The target is a DUF4265 domain-containing protein from Micromonosporaceae.

Target sequence: MHYVHVEAVRWIDEDWPGWVEVHLNEADGTVVSLIDKVPVFDDADRLAPGVEFPVGLEFPCDVLEWARDQVGNRLAVIRLHFSVEDENGRTIFTVGASTLTSRP

Starting nanobody (binder), numbered sequentially: EVQLVESGGGLVQAGGSLRLSCAASGFLSGILATTWYRQAPGKEREWVAAITRGGLLHYADSVKGRFTISRDNSKNTVYLQMNSLKPEDTAVYYCNVLRKLPSGDYVDYWGQGTQVTVSS

All structures here are computed, and every outcome is a prediction drawn from the modelled interface, not a measurement.

## Mutant 1: A33Q/L98I

A33Q/L98I ranks far lower than the starting design, which remains the reference. Before substitution, Ala33 in CDR1 rests against target Trp16, and Leu98 in CDR3 grazes target Pro17 and Lys37. The mutant cannot be placed reliably on the target, so contacts cannot explain the drop.

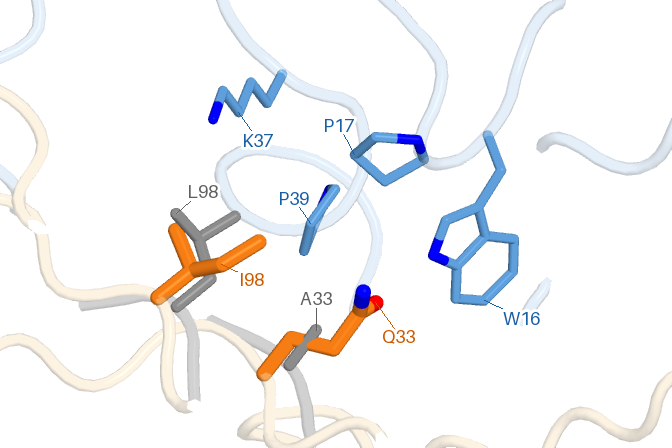
A33Q/L98I near target Trp16, Pro17, Lys37 and Pro39, with old side chains gray, new ones orange and target residues blue. Dashes in these pictures mark polar contacts in a single prediction; the description keeps to bonds found in a majority of the models.

## Mutant 2: L32R/L98F

With L32R/L98F, the modelled interaction gets weaker. Arg32 in CDR1 reaches target Pro39 and forms a salt bridge with Asp43, but gives up leucine's packing on Val40 and Phe82. Phe98 lies against target Lys37 and Pro39. Binder Arg53 also loses its contacts with target Pro39, Val40 and Phe82, so the new charge pair may not repay the lost hold on this hydrophobic patch.

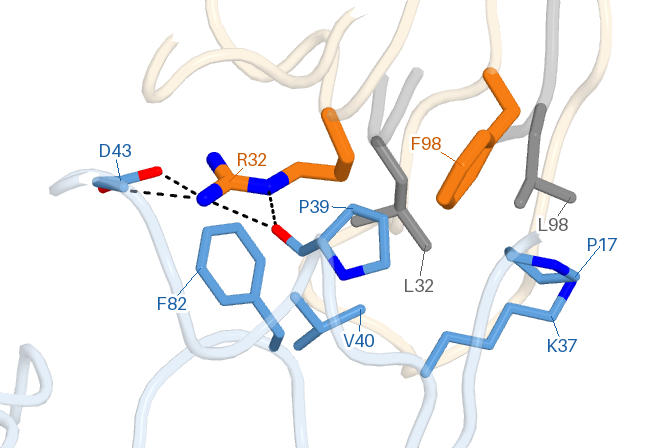
L32R/L98F with target Lys37, Pro39, Val40, Asp43 and Phe82.

## Mutant 3: G54Y/L98E

G54Y/L98E ranks higher and becomes the reference. In CDR2, Gly54 hardly reaches target Asp43, whereas Tyr54 packs against both Asp42 and Asp43. Glu98 turns a marginal contact into a salt bridge with target Lys37. Added surface and matched charge could both contribute, apparently outweighing the loss of binder Arg53's hydrogen bonds to the target backbone.

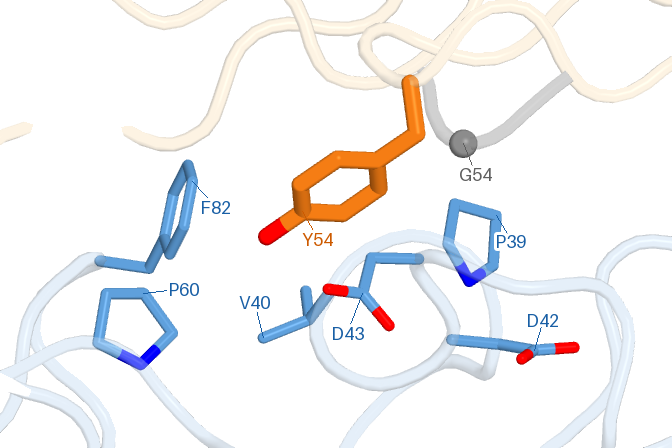
G54Y beside target Val40, Asp42 and Asp43.

## Mutant 4: Y54T/L56R

Y54T/L56R is predicted to be harmful. The smaller Thr54 touches target Asp43 but no longer Asp42. Also in CDR2, Arg56 trades leucine's packing on target Asp42 and Ala44 for salt bridges to Asp42 and Asp45 and a hydrogen bond to the Leu47 backbone. Exposed salt bridges compete with water and may not make up for the lost packing.

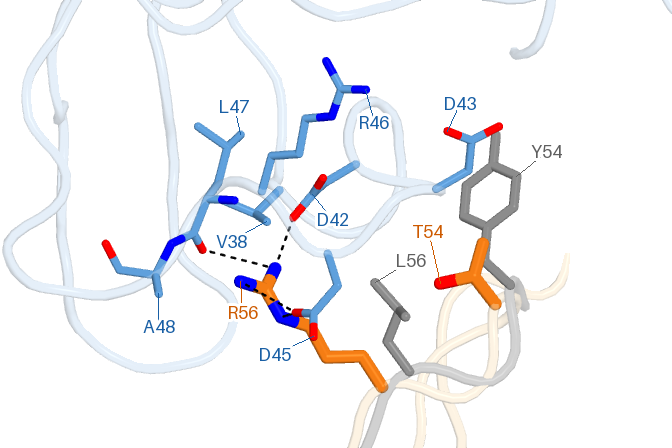
Y54T/L56R with target Asp42, Asp43, Asp45 and Leu47.

## Mutant 5: Y54L/Y106A

The modelled interaction gets much weaker with Y54L/Y106A. In the reference, Tyr54 covers target Asp42 and Asp43, while Tyr106 in CDR3 hydrogen-bonds to target Asp36 and lies along Lys37. No dependable binding pose emerges without these rings, and the loss cannot be assigned to either one.

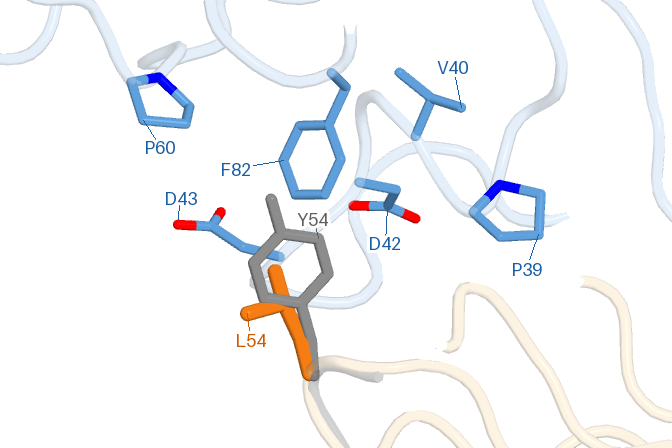
Y54L, laid onto the earlier design's pose, near target Val40, Asp42 and Asp43.

## Mutant 6: T52R/Y106N

T52R/Y106N ranks far below the reference. Arg52 in CDR2 keeps threonine's contact with target Pro39 and adds a hydrogen bond to the Asp42 backbone, but binder Tyr54 and Leu56 lose Asp42, perhaps through crowding. Asn106 retains the hydrogen bond to target Asp36 without packing on Lys37, hinting that the bond alone is not enough.

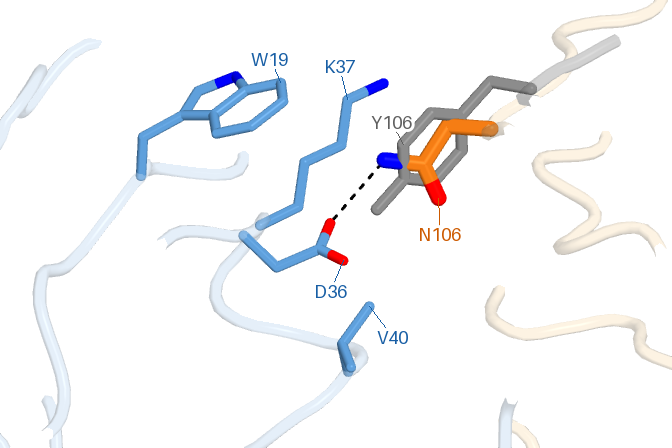
Y106N with target Trp19, Asp36, Lys37 and Val40.

## Mutant 7: Y54E/Y106E

Y54E/Y106E is predicted to be very harmful. The mutant's position on the target is uncertain, so no new contacts can be read. Both substitutions put a negative charge where a tyrosine met target aspartates: Asp42 and Asp43 for position 54, and Asp36 for position 106. Repulsion may compound the loss of the rings.

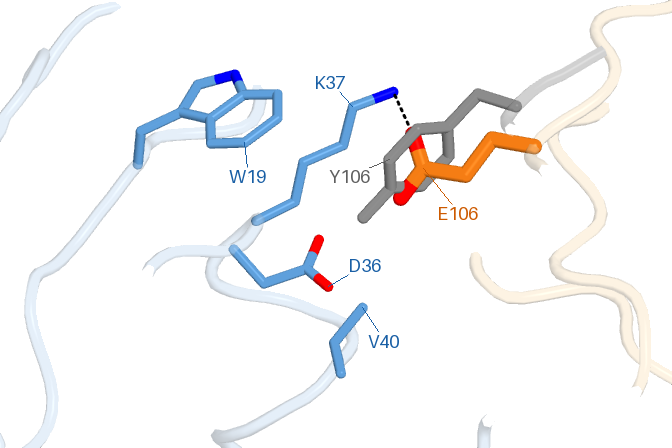
Y106E near target Trp19, Asp36 and Lys37.

## Mutant 8: T35L/G104S

T35L/G104S ranks lower. Leu35 in CDR1 packs against target Trp16, which threonine only brushed. Ser104 in CDR3 turns glycine's slight contact into a hydrogen bond to the target Ser83 backbone and also meets Glu85. These gains do not explain the result, although the loop may need glycine's flexibility.

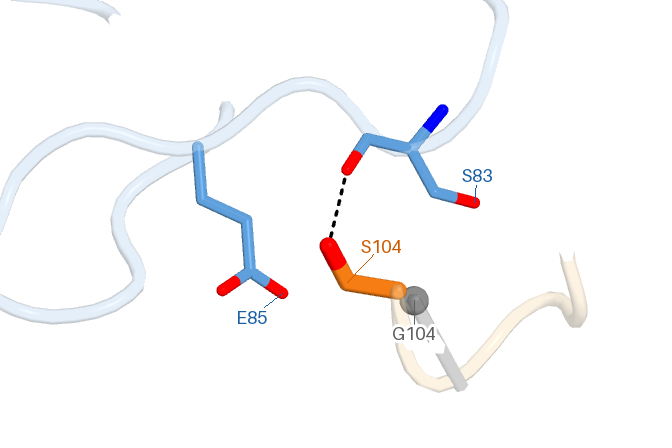
G104S beside target Ser83 and Glu85.

## Mutant 9: A33M/S103R

The modelled interaction gets stronger with A33M/S103R, and this mutant is carried forward as the reference. Met33 extends alanine's contact with target Trp16 to Pro17 and Pro39, a nonpolar surface suited to a flexible hydrophobic chain. Arg103 in CDR3 forms a salt bridge with target Glu85, which serine scarcely reached. Binder Tyr54 gains a hydrogen bond to the target Val40 backbone, while CDR3 loses those to Phe82 and Ser83. Either substitution could account for the gain.

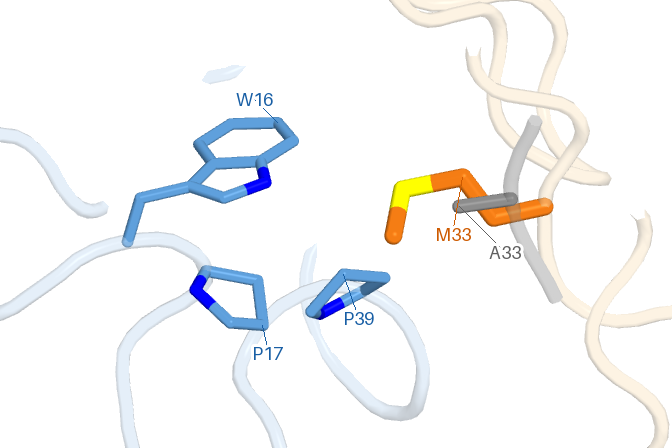
A33M with target Trp16, Pro17 and Pro39.

## Mutant 10: E98F/R103I

E98F/R103I ranks much lower. Phe98 still touches target Lys37 but cannot pair with its charge, and Ile103 is almost out of contact with target Glu85. Both salt bridges disappear, along with binder Tyr106's packing on Lys37. Lost charge pairing is a plausible cause, though the two positions need not matter equally.

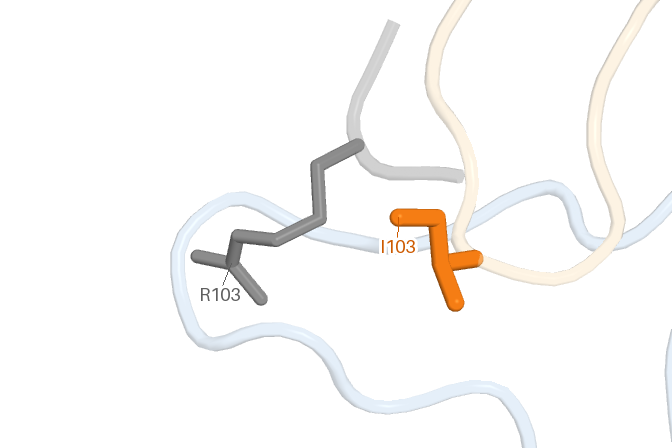
R103I, with the old binder laid onto the new pose and no target residue close enough to draw.

## Mutant 11: T52E/G104Y

For T52E/G104Y, the modelled interaction is far weaker. Glu52 still meets target Pro39 but brings a negative charge toward the acidic loop at Asp42 and Asp43. Tyr104 packs on target Trp19 and Ile35, where glycine made little contact. Binder Met33, Tyr54 and Leu56 lose target Pro39, Asp42 and Asp43, respectively, suggesting that the added charge or bulk unsettles the fit.

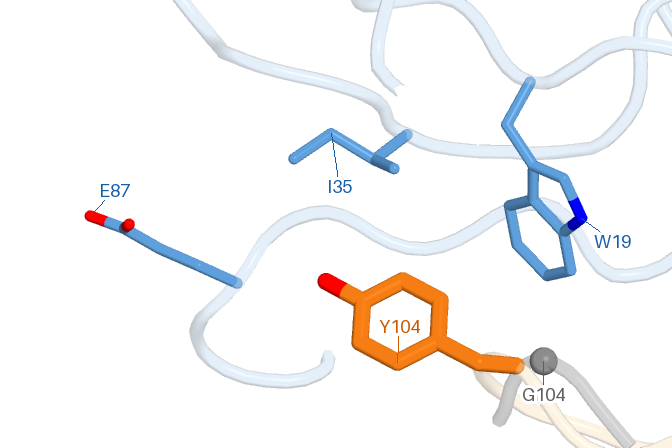
G104Y with target Trp19, Ile35 and Glu87.

## Mutant 12: L56Y/Y106L

L56Y/Y106L is predicted to do considerable harm. Tyr56 keeps leucine's contacts with target Asp43, Ala44 and Asp45 and adds a hydrogen bond to the Asp43 backbone. Leu106 still lies against target Trp19 and Lys37, but has no ring and no hydrogen bond to Asp36. Binder Leu32 and Lys100 also lose target Pro39 and Val40, respectively. These changes do not single out a cause.

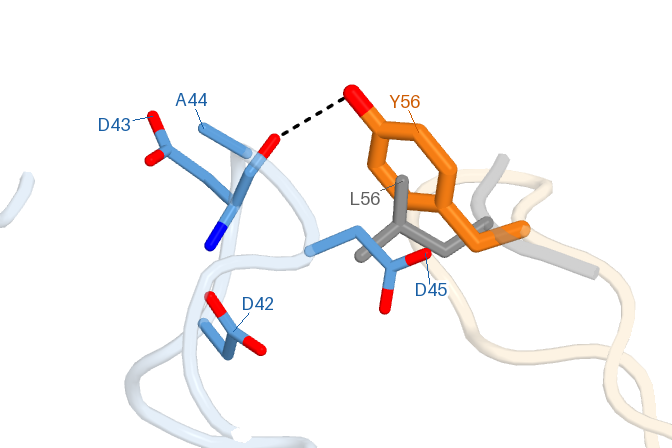
L56Y beside target Asp42, Asp43, Ala44 and Asp45.

## Mutant 13: T34I/H58K

T34I/H58K is predicted to be helpful and takes over as the reference. Position 34 in CDR1 has no consistent target contact with either side chain. Lys58 in CDR2 preserves histidine's packing on target Trp16 and adds a salt bridge to Asp45. Lysine's long chain and charged tip suit these neighbours and probably explain the gain, although Ile34 could act indirectly.

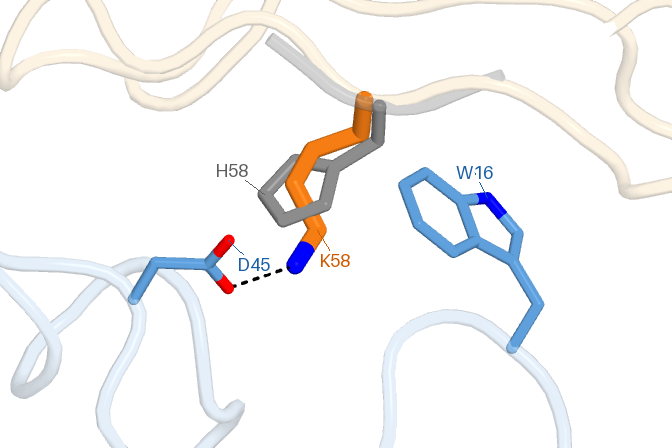
H58K with target Trp16 and Asp45.

## Mutant 14: K58Y/Y106W

K58Y/Y106W ranks far lower. Tyr58 loses the salt bridge to target Asp45 and only skims Trp16. Trp106 keeps the hydrogen bond to target Asp36 and the packing on Lys37, but exchanges Trp19 for Val40. Binder Leu32 and Thr52 also come away from target Pro39, so the bulkier side chains may shift the interface.

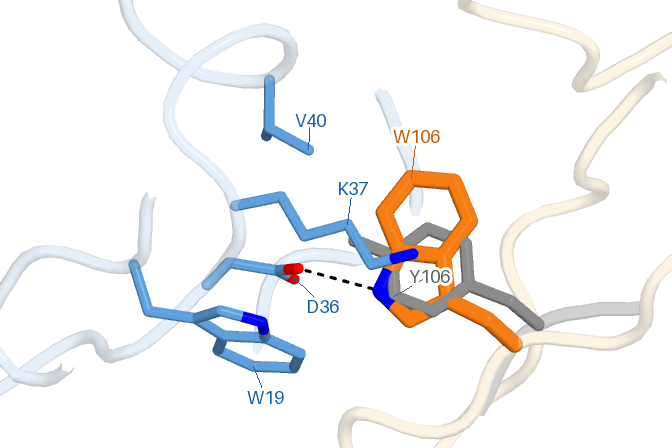
Y106W with target Trp19, Asp36, Lys37 and Val40.

## Mutant 15: K58L/Y106N

K58L/Y106N weakens the modelled interaction. Leu58 packs against target Trp16 and Asp45 but cannot form lysine's salt bridge. The short Asn106 loses target Trp19 and keeps only faint contact with Asp36 and Lys37. The missing charge and the missing ring are both plausible costs.

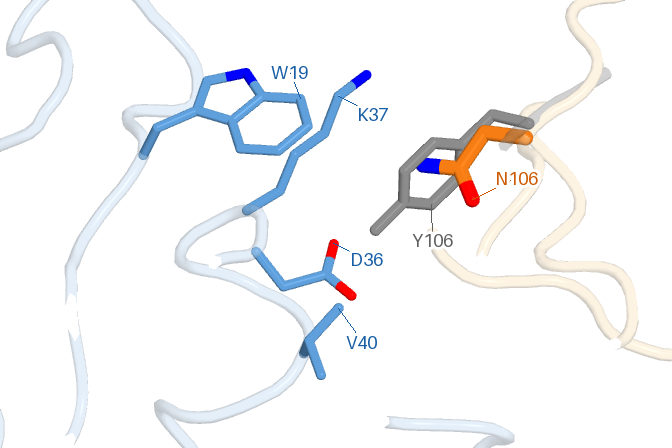
Y106N near target Trp19, Asp36 and Lys37.

## Mutant 16: K100I/P102K

K100I/P102K ranks below the reference. In CDR3, Lys100 forms a salt bridge with target Asp36 while lying along Phe82, Ser83 and Val84, and Ile100 retains only the Phe82 contact. Lys102, like the proline it replaces, hardly engages the target. The lost salt bridge is a likely cause, though removing proline may also loosen the loop, where binder Arg103 loses target Glu85 and Tyr106 loses Trp19.

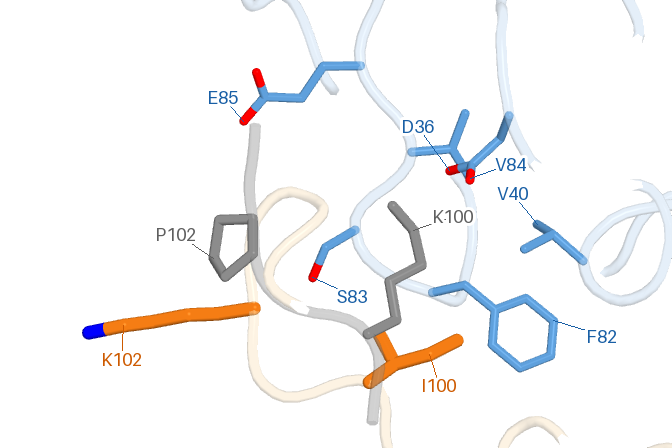
K100I/P102K with target Asp36, Phe82, Ser83, Val84 and Glu85.

## Mutant 17: R53Q/L56R

R53Q/L56R is predicted to be harmful. Gln53 in CDR2 keeps arginine's packing on target Phe82 and adds a hydrogen bond to the Pro39 backbone. Arg56 bonds to the target Asp43 backbone and still touches Asp45, but gives up leucine's packing on Asp43 and Ala44. Binder Leu32 also loses target Phe82. As in mutant 4, new polar contacts may not compensate for lost packing.

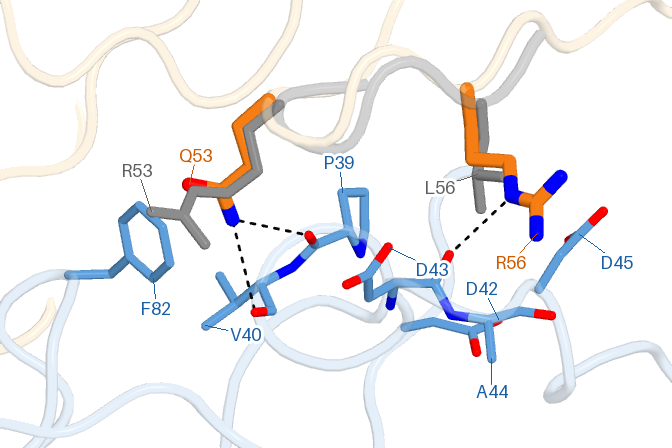
R53Q/L56R with target Pro39, Asp43, Ala44, Asp45 and Phe82.

## Mutant 18: R103G/Y106F

R103G/Y106F is predicted to be harmless, ranking about level with the reference, which is retained. In this reference, Arg103 holds target Glu85 through a backbone hydrogen bond rather than a salt bridge, and Gly103 leaves only a glancing contact. Phe106 loses the hydrogen bond to target Asp36 but still packs on Trp19 and Lys37. The ring thus appears to matter more than its hydroxyl, although a new hydrogen bond from binder Lys100 to the target Phe82 backbone may offset some loss.

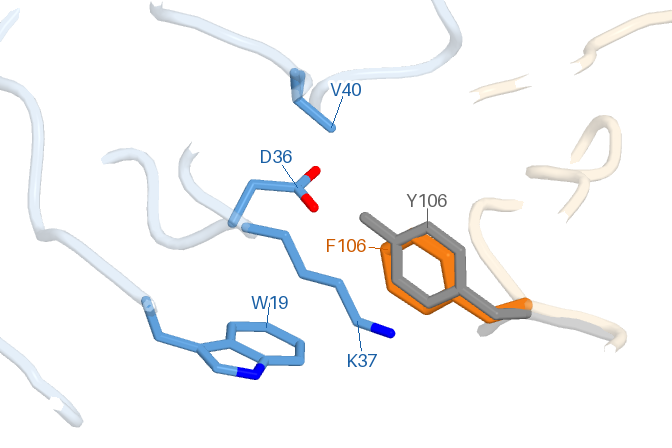
Y106F with target Trp19, Asp36, Lys37 and Val40.

## Overall design and target preferences

The best design is mutant 13, which carries A33M/T34I/G54Y/H58K/L98E/S103R. It ranks far higher than the starting design, and its interface is modelled with confidence.

Final sequence: EVQLVESGGGLVQAGGSLRLSCAASGFLSGILMITWYRQAPGKEREWVAAITRYGLLKYADSVKGRFTISRDNSKNTVYLQMNSLKPEDTAVYYCNVERKLPRGDYVDYWGQGTQVTVSS

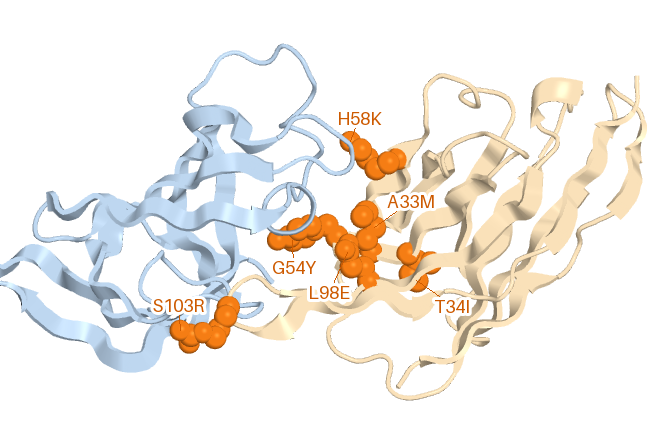
The whole final complex, with the target pale blue, the binder pale orange and side chains that differ from the start as orange spheres.

Because substitutions come in pairs, preferences at single positions are inferences. The predictions favor hydrophobic cover of the target's nonpolar residues. Binder Leu32 lies on Pro39, Val40 and Phe82, and Met33 on Trp16, Pro17 and Pro39. Binder Trp47 and Ala50 also pack on target Trp16, and framework Tyr37 hydrogen-bonds to it. Along the target's acidic loop from Asp42 to Asp45, packing by binder Tyr54 and Leu56 is favored, with a small threonine at 52.

The predictions also favor opposite charges at specific sites: binder Lys58 with target Asp45, Glu98 with target Lys37, and Lys100 with target Asp36. Binder position 106 appears to need a tyrosine or phenylalanine ring against target Trp19 and Lys37, while arginine at 103 seems dispensable.

The models argue against acidic side chains near the target's aspartates, arginine in place of binder Leu32, Thr52 or Leu56, and replacing Gly104. Extra contacts alone do not ensure stronger predicted binding, particularly when existing packing is lost.